Designing a minibinder against a Methylobacterium DUF3617 family protein

Target sequence: MRRSIVSLGLAVALSTGSSLAAAADSLPARKAGLWESKNASADGAHSTVRQCIDAATDQQMQGLSDKMGMDCSKKQLTKTATGYLSETSCKMGTISVEGKAVMTGDFNASVRIETDSVMTGLPGVTGPKASHTVIESRWLGPCEAGQKPGDIILESGKTVKLPAMPR

Starting binder: MSLEEYVEELIRILAEAIAKRLKEKGVDEEEAEEIVKEWKEFFRELFEEVRKKSPHPPPEEILIYFFEFVFNFFFFRFV

In silico complex, binder last:
Amino acid sequence: MRRSIVSLGLAVALSTGSSLAAAADSLPARKAGLWESKNASADGAHSTVRQCIDAATDQQMQGLSDKMGMDCSKKQLTKTATGYLSETSCKMGTISVEGKAVMTGDFNASVRIETDSVMTGLPGVTGPKASHTVIESRWLGPCEAGQKPGDIILESGKTVKLPAMPR
Amino acid sequence: MSLEEYVEELIRILAEAIAKRLKEKGVDEEEAEEIVKEWKEFFRELFEEVRKKSPHPPPEEILIYFFEFVFNFFFFRFV
């Protein structure tokens, strides 16, 4: 008596369903409150910046690249199994940027962004320059007394107000 | 050119791109000038912070880091 078994059907079904990626319109909103971003470049430059965020401020910033004059021939955001992939080819005046970013985390409390870019046309910079940067952001809780939504707190402790944005 | 002169040229490039986009979007000229002025001031304040933290690196690395900061800020809202 031989048991001819059903093992084939199981493997095929599992492998085909998990590879889908879908275009996305925007990154998820940040939770309102104080966010801290630690930024590190492969060449050793680093910073820590905080920002006080509310829902309105986060929404206004979602379209900032377009509002502020970047012309992108490629601007793709893709929802992946682990987060998001951003792929860009943009110009701002004489400056060109080819960029790719892998974004992971829960987007409500923590986000990690790994970027790779190539820049050309930067004043004082010769030829194309590649850069690799990691940004790690986390929600710290409510904004502190005296902070207003949009406020950017630099590592030195200086507060810079977010400038006006067009609608 | 000095580092300061290069960064002012960079800020001018950014400001001109912003001004052009505001005009394309139909923003009133006086409002657009005020917005551009505020963004130029913001970029100068960010650069001063970046420059203070990296007094010894080659000017090229400071300029790259500064522009990358602006780019990530515009695209991802995280810096």
């Amino acid at each position: 008596m031989r048991r001819s078994i059903v093992s084939l059907g199981l493997a095929v079904a599992l492998s085909t369903g998990s590879s889908l990626a879908a275009a996305a319109d925007s990154l998820p909103a940040r939770k309102a409150g104080l966010w801290e971003s630690k930024n590190a470049s492969a060449d050793g430059a680093h910073s820590t910046v905080r920002q006080c965020i509310d829902a309105a401020t986060d929404q206004q910033m979602q379209g900032l690249s377009d509002k502020m004059g970047m012309d992108c021939s490629k601007k793709q955001l893709t929802k992946t199994a682990t987060g998001y992939l951003s792929e860009t080819s943009c110009k701002m005046g004489t400056i060109s940027v080819e960029g790719k970013a892998v974004m992971t985390g829960d987007f409500n409390a923590s986000v990690r962004i790994e970027t790779d870019s190539v820049m050309t046309g930067l004043p004082g910079v010769t030829g194309p320059k590649a850069s690799h940067t990691v940004i790690e952001s986390r929600w710290l809780g409510p904004c502190e007394a005296g902070q207003k939504p949009g406020d950017i707190i630099l590592e030195s402790g200086k507060t810079v107000k977010l400038p006006a944005m067009p609608r | 050119m000095s580092l300061e002169e290069y960064v002012e040229e960079l800020i001018r490039i950014l400001a001109e791109a912003i001004a052009k986009r505001l005009k394309e979007k139909g923003v009133d000229e006086e409002e657009a000038e005020e917005i551009v002025k505020e963004w130029k001031e913001f970029f100068r304040e960010l650069f001063e912070e970046v420059r203070k933290k990296s007094p010894h690196p080659p000017p090229e690395e400071i300029l790259i880091y500064f522009f990358e900061f602006v780019f990530n800020f515009f695209f991802f809202r995280f810096v």

Every structure and binding outcome described here was predicted by computation rather than measured.

1. Summary for E9R+F42Y: a predicted neutral change. Position 9, in the binder's helix 1, touched target P123 with either charge. In helix 2, Y42 lay against target I152, V160 and P163 as F42 had, so this nonpolar patch apparently had room for a hydroxyl. The starting binder remained the parent, the best design so far.

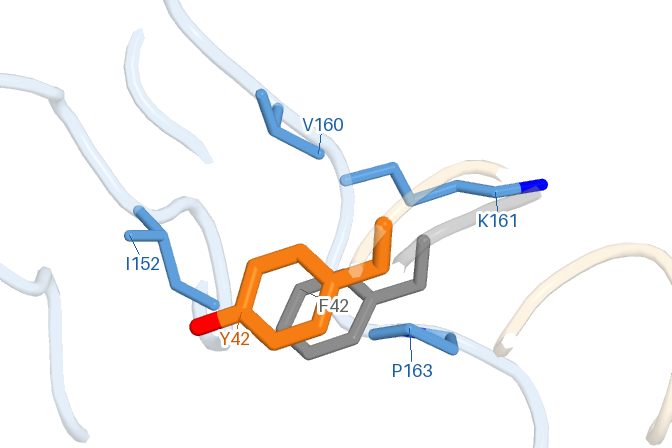
F42Y beside target I152, V160, K161 and P163, with the old side chain gray, the new one orange and target residues blue. Dashes in these pictures mark polar contacts in a single prediction; a bond that most other predictions lack is treated as absent in the text.

2. According to the structural model, Y6D+L14I+I18V+R21I left binding essentially unaffected. Along helix 1, D6 and I14 kept their predecessors' partners, while the shorter V18 lost target M68. I21 gave up arginine's salt bridge to target D71 and hydrogen bond to the D66 backbone, resting on K67 and M68 instead. Those polar links seemed dispensable.

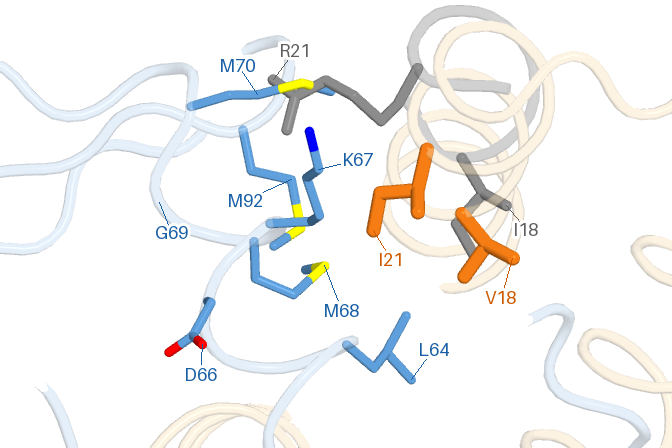
R21I and I18V near target D66, K67, M68, G69 and M70.

3. The Y6I+K53F mutations were predicted to spare affinity. I6 still met target P123 and G124, suggesting that no ring was needed there. At the end of helix 2, F53 replaced a salt bridge to target E155 with packing against E155 and S156.

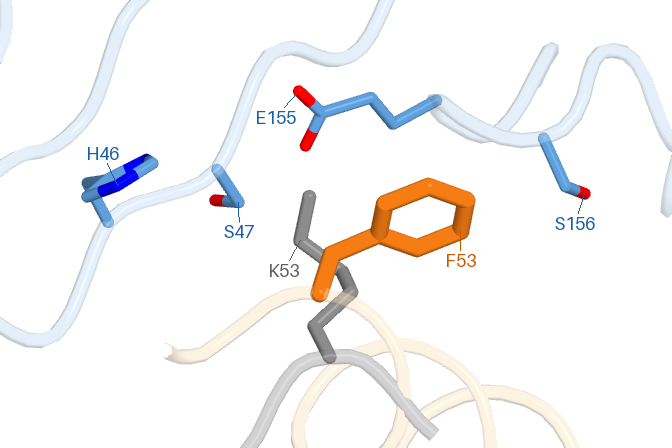
K53F near target H46, S47, E155 and S156.

4. Mutant R21K+F67Y+E68R+F78Y; predicted binding roughly preserved. K21 retained only target G69. In helix 3, Y67 stayed on target I95, V97 and L122 but lost M119, while R68 hydrogen-bonded to target S41 and S131 instead of S131 and T133. In the binder's tail, Y78 occupied phenylalanine's site among target R30, W35, V111, I113 and S137, which apparently accepted either ring.

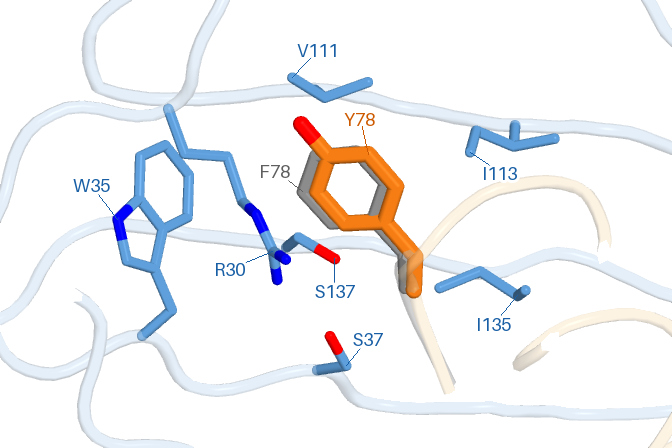
F78Y among target R30, W35, V111, I113 and S137.

5. The E38K+K53L+E60D+V79P variant was expected to bind about as well as the parent. K38 lost a hydrogen bond to the target A164 backbone, while L53 and D60 forfeited salt bridges to target E155 and K129. L53 settled on target S47, and the terminal P79 added target S37. The lost polar links either mattered little or were offset.

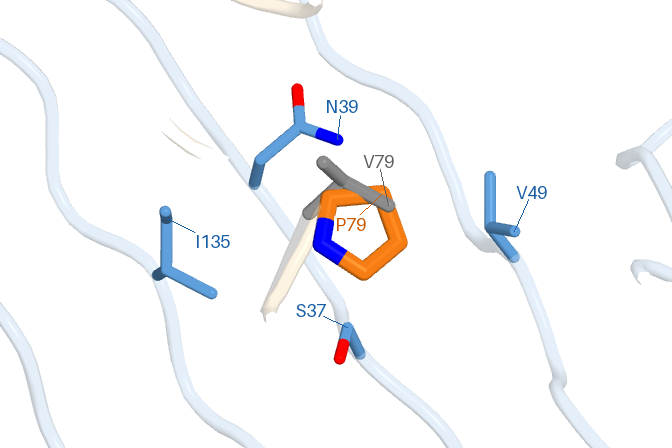
V79P beside target S37, N39, V49 and I135.

6. With K25R+E49K+F67L+V79L included, the binder was predicted to track the parent closely. R25 reached the target R167 backbone, and K49 moved from target L154 and S156 to S47 and V49. The smaller L67 lost target V97 but kept I95, M119 and L122, plausibly because it remained hydrophobic. L79 added target I152.

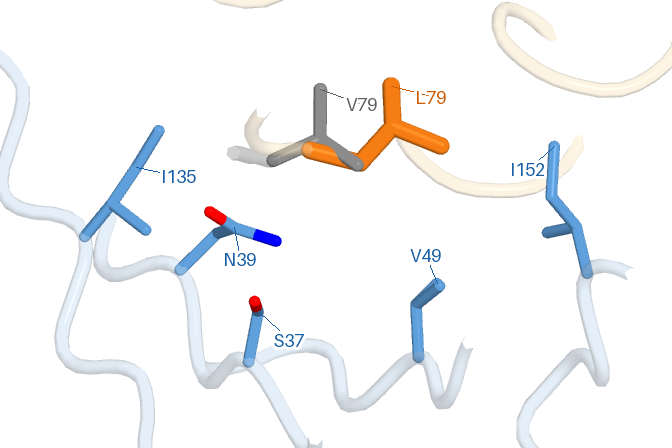
V79L beside target S37, N39, V49 and I152.

7. Summary for L14Q+R21F+K53R+E61Q: neutral in the prediction. Q14 added target M68, F21 traded polar links for packing on target M165 and P166, and R53 left target E155 for H46 and S47. Q61 replaced a like-charge approach to target D43 with a hydrogen bond. That looked favorable, but helix 1 also lost contacts with target P123 and G124.

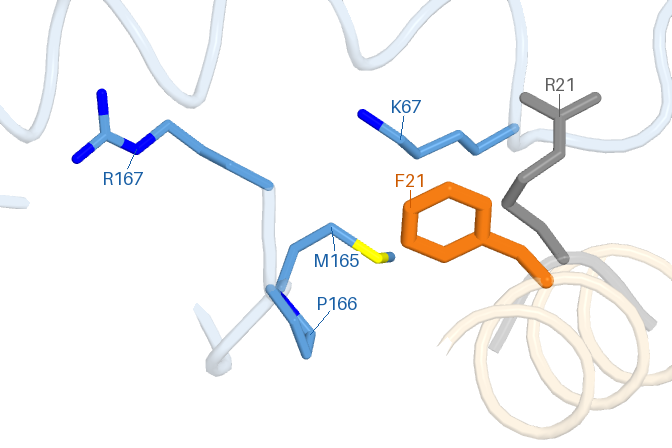
R21F near target K67, M165, P166 and R167, with the old binder superimposed on the new pose.

8. In the model, I18F+E60D made little difference to binding. The larger F18 reached beyond target M68 to K67 and P166. At the start of helix 3, the shorter D60 still touched target V125 but lost the K129 salt bridge. None of the changes so far was carried forward.

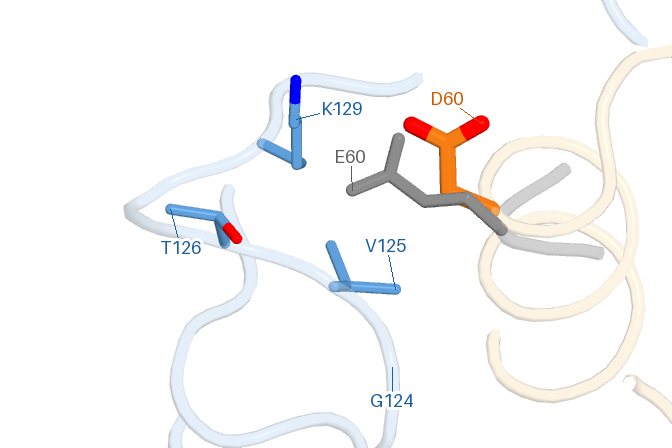
E60D near target G124, V125, T126 and K129.

9. The L14I+K52R+E68Q+F76H mutations boosted predicted affinity. I14 stayed on target M92, and R52 reached target S156, where lysine had no steady partner. Q68 exchanged hydrogen bonds to target S131 and T133 for one to S117, and packed against M119 and T133. H76, ending helix 3, lost target A101 and I113 but kept M103 and hydrogen-bonded to S86. Polar, largely uncharged side chains may suit these sites, where hydroxyls adjoin methionines, although no change was isolated. This mutant became the parent.

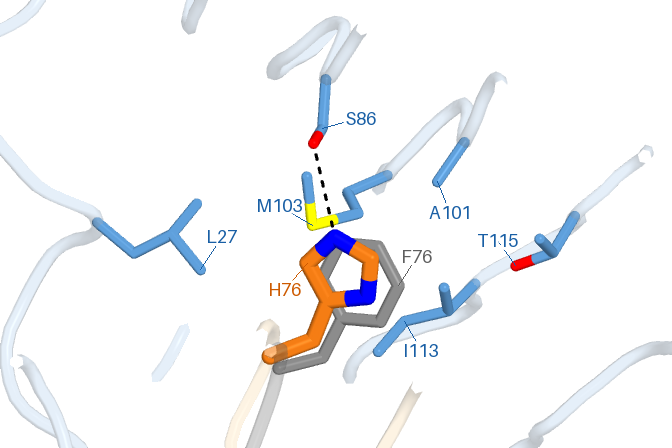
F76H among target L27, S86, A101, M103 and I113.

10. Mutant F74M+R77G; computed binding about the same. M74 retained target M68, M70 and M92, so a flexible hydrophobe seemed adequate in this methionine cluster. G77, in the tail, kept only a backbone hydrogen bond to target R30, losing the D58 salt bridge and links to P28, M61 and Q62. Removing a positive charge near R30 may have compensated.

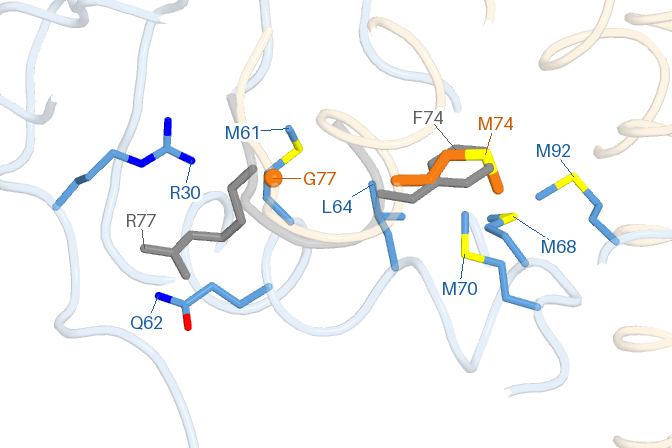
F74M and R77G near target R30, M61, Q62, M68, M70 and M92.

11. The K53Q+V79P variant was predicted to be better able to bind the target. Q53 gave up the salt bridge to target E155, but kept its backbone bond to H46, touched S47 and hydrogen-bonded to the T48 backbone. An amide may suit this strand, a link that F, L and R had not made. P79 added target S37 and lost a backbone bond to N39. Proline had also appeared in neutral mutant 5, which hinted at Q53 without isolating it. Both changes entered the parent.

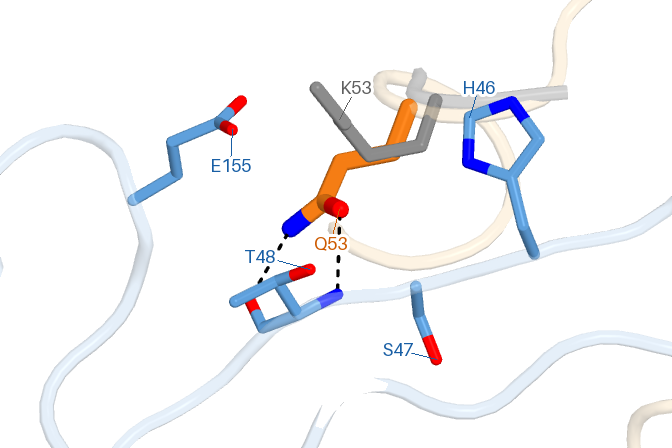
K53Q beside target H46, S47, T48 and E155.

12. With R21T+F42Y+E60M+F78K included, the binder was expected to underperform the parent. T21 kept only target K67, Y42 preserved its contacts, and M60 traded target V125 and K129 for G124. K78 left the pocket formed by target R30, F107, V111, I113, I135 and S137, turning toward Q62 and K75. Since F42Y and other changes at 21 and 60 had been tolerated, the likeliest cause was putting a charge in place of a ring at this largely hydrophobic site. The mutant was dropped.

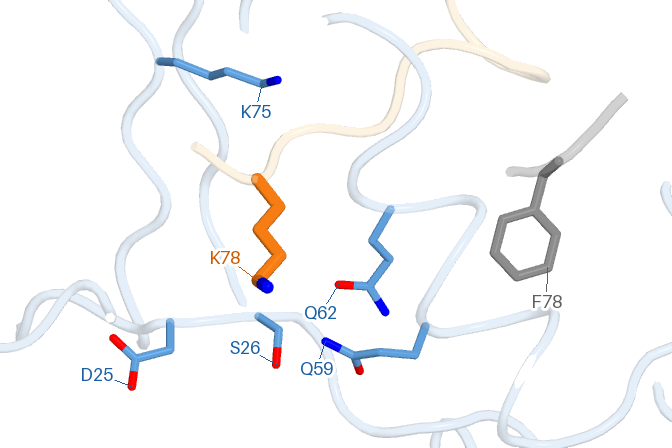
F78K near target D25, S26, Q59, Q62 and K75, with the old binder superimposed on the new pose.

13. Summary for K25Y+F74M: no clear predicted change. Y25 lay against target R167, which lysine had only grazed. M74 lost some packing but held target M68 and M92 and the backbone bond to S65, again appearing sufficient.

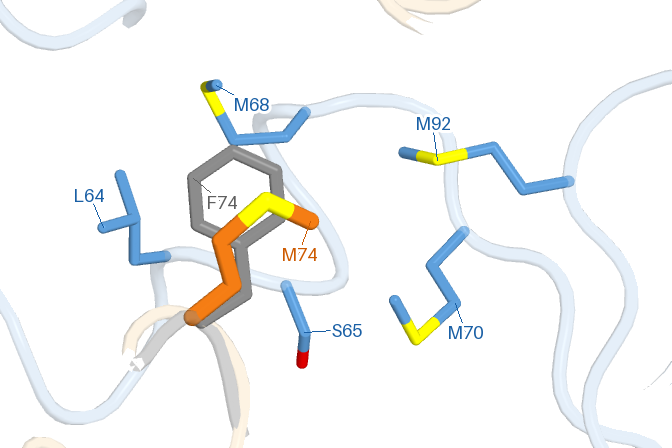
F74M among target L64, S65, M68, M70 and M92.

14. According to the model, I35T+F74M left binding much as it was. Position 35, in helix 2, only skimmed target A164 with either side chain, so its polarity probably mattered little. M74 once more stayed against target M68 and M92.

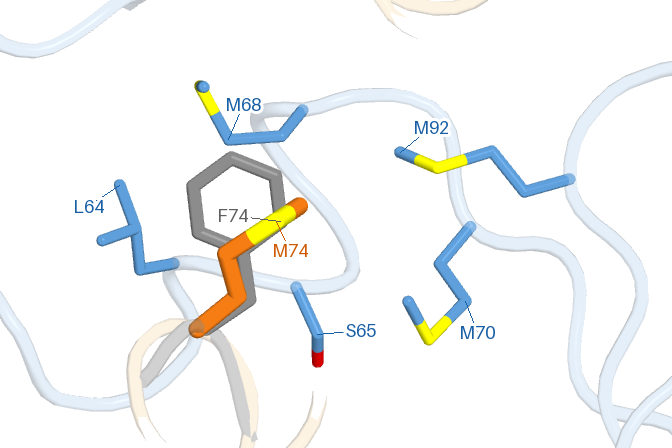
F74M beside target L64, S65, M68, M70 and M92.

15. The I18N+E45D mutations spared predicted affinity. N18 kept contact with target M68 and added a hydrogen bond to its backbone. In helix 2, D45 was shorter than glutamate yet preserved both the salt bridge to target K158 and the contact with V160.

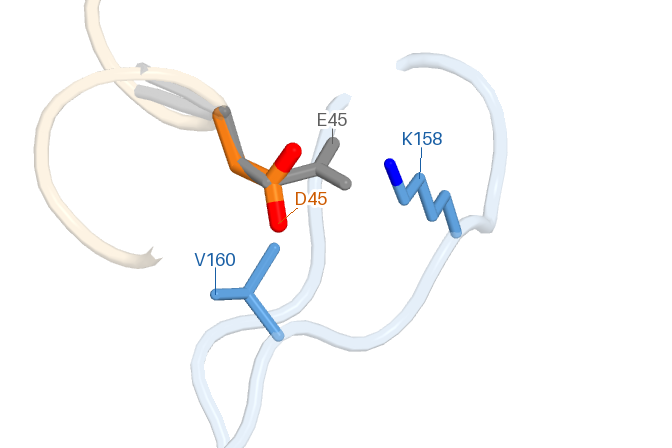
E45D beside target K158 and V160.

16. Mutant E9W+R21P+F42R+Q53Y; predicted binding greatly diminished. W9 still touched target P123. P21 lost the links to target D66 and D71, as tolerated replacements had, but proline could also have distorted helix 1. R42 brought charge to a hydrophobic patch and lost target I152, K161 and L162, while Y53 lost target S47 and T48. Any of these three could have contributed, and the parent was retained.

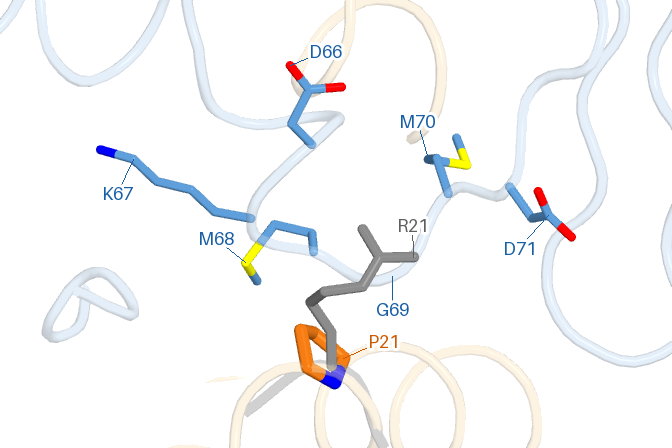
R21P near target D66, K67, M68, G69 and D71.

17. The I18N+R77G variant was expected to be about as able to bind as the parent. N18 again bonded to the target M68 backbone, and G77 again kept only target R30. Arginine's extensive contacts did not explain why it was so easily spared.

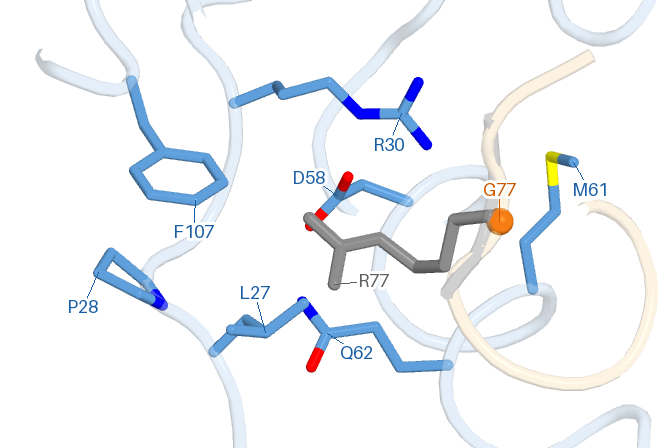
R77G near target P28, R30, D58, M61 and Q62.

The best design was mutant 11, carrying L14I+K52R+K53Q+E68Q+F76H+V79P. It was predicted to bind better than the starting binder, with a confidently modelled interface.

Final binder: MSLEEYVEELIRIIAEAIAKRLKEKGVDEEEAEEIVKEWKEFFRELFEEVRRQSPHPPPEEILIYFFQFVFNFFFHRFP

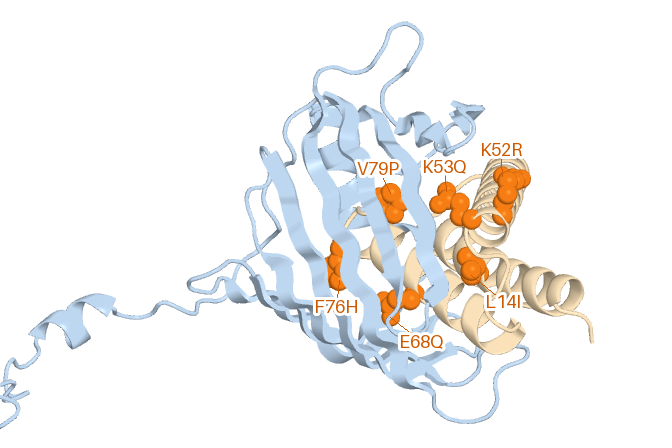
The final complex, with the target pale blue, the binder pale orange and side chains that differ from the start as orange spheres.

The predictions favored a hydrophobic core supplied mainly by the binder's helix 3 and tail. F67 covered target I95, V97, M119 and L122, F74 sat among target M68, M70 and M92, and F78 filled the pocket at target V111 and I113. From helix 2, F42 covered target I152, V160 and P163. Tyrosine was tolerated at 42, 67 and 78, leucine at 67 and methionine at 74. Binder W39, Y65, F71, F73 and F75 also packed extensively but were never varied.

Predicted gains came with polar groups matched to target hydroxyls and backbone: Q53 at T48, Q68 at S117 and H76 at S86. These arrived alongside I14, R52 and P79, so individual credit remained uncertain. The salt bridges from binder positions 21, 53, 60 and 77 appeared expendable. The predictions argued against a positive charge at 42 or 78 and proline at 21, though each was seen only in combination with other changes.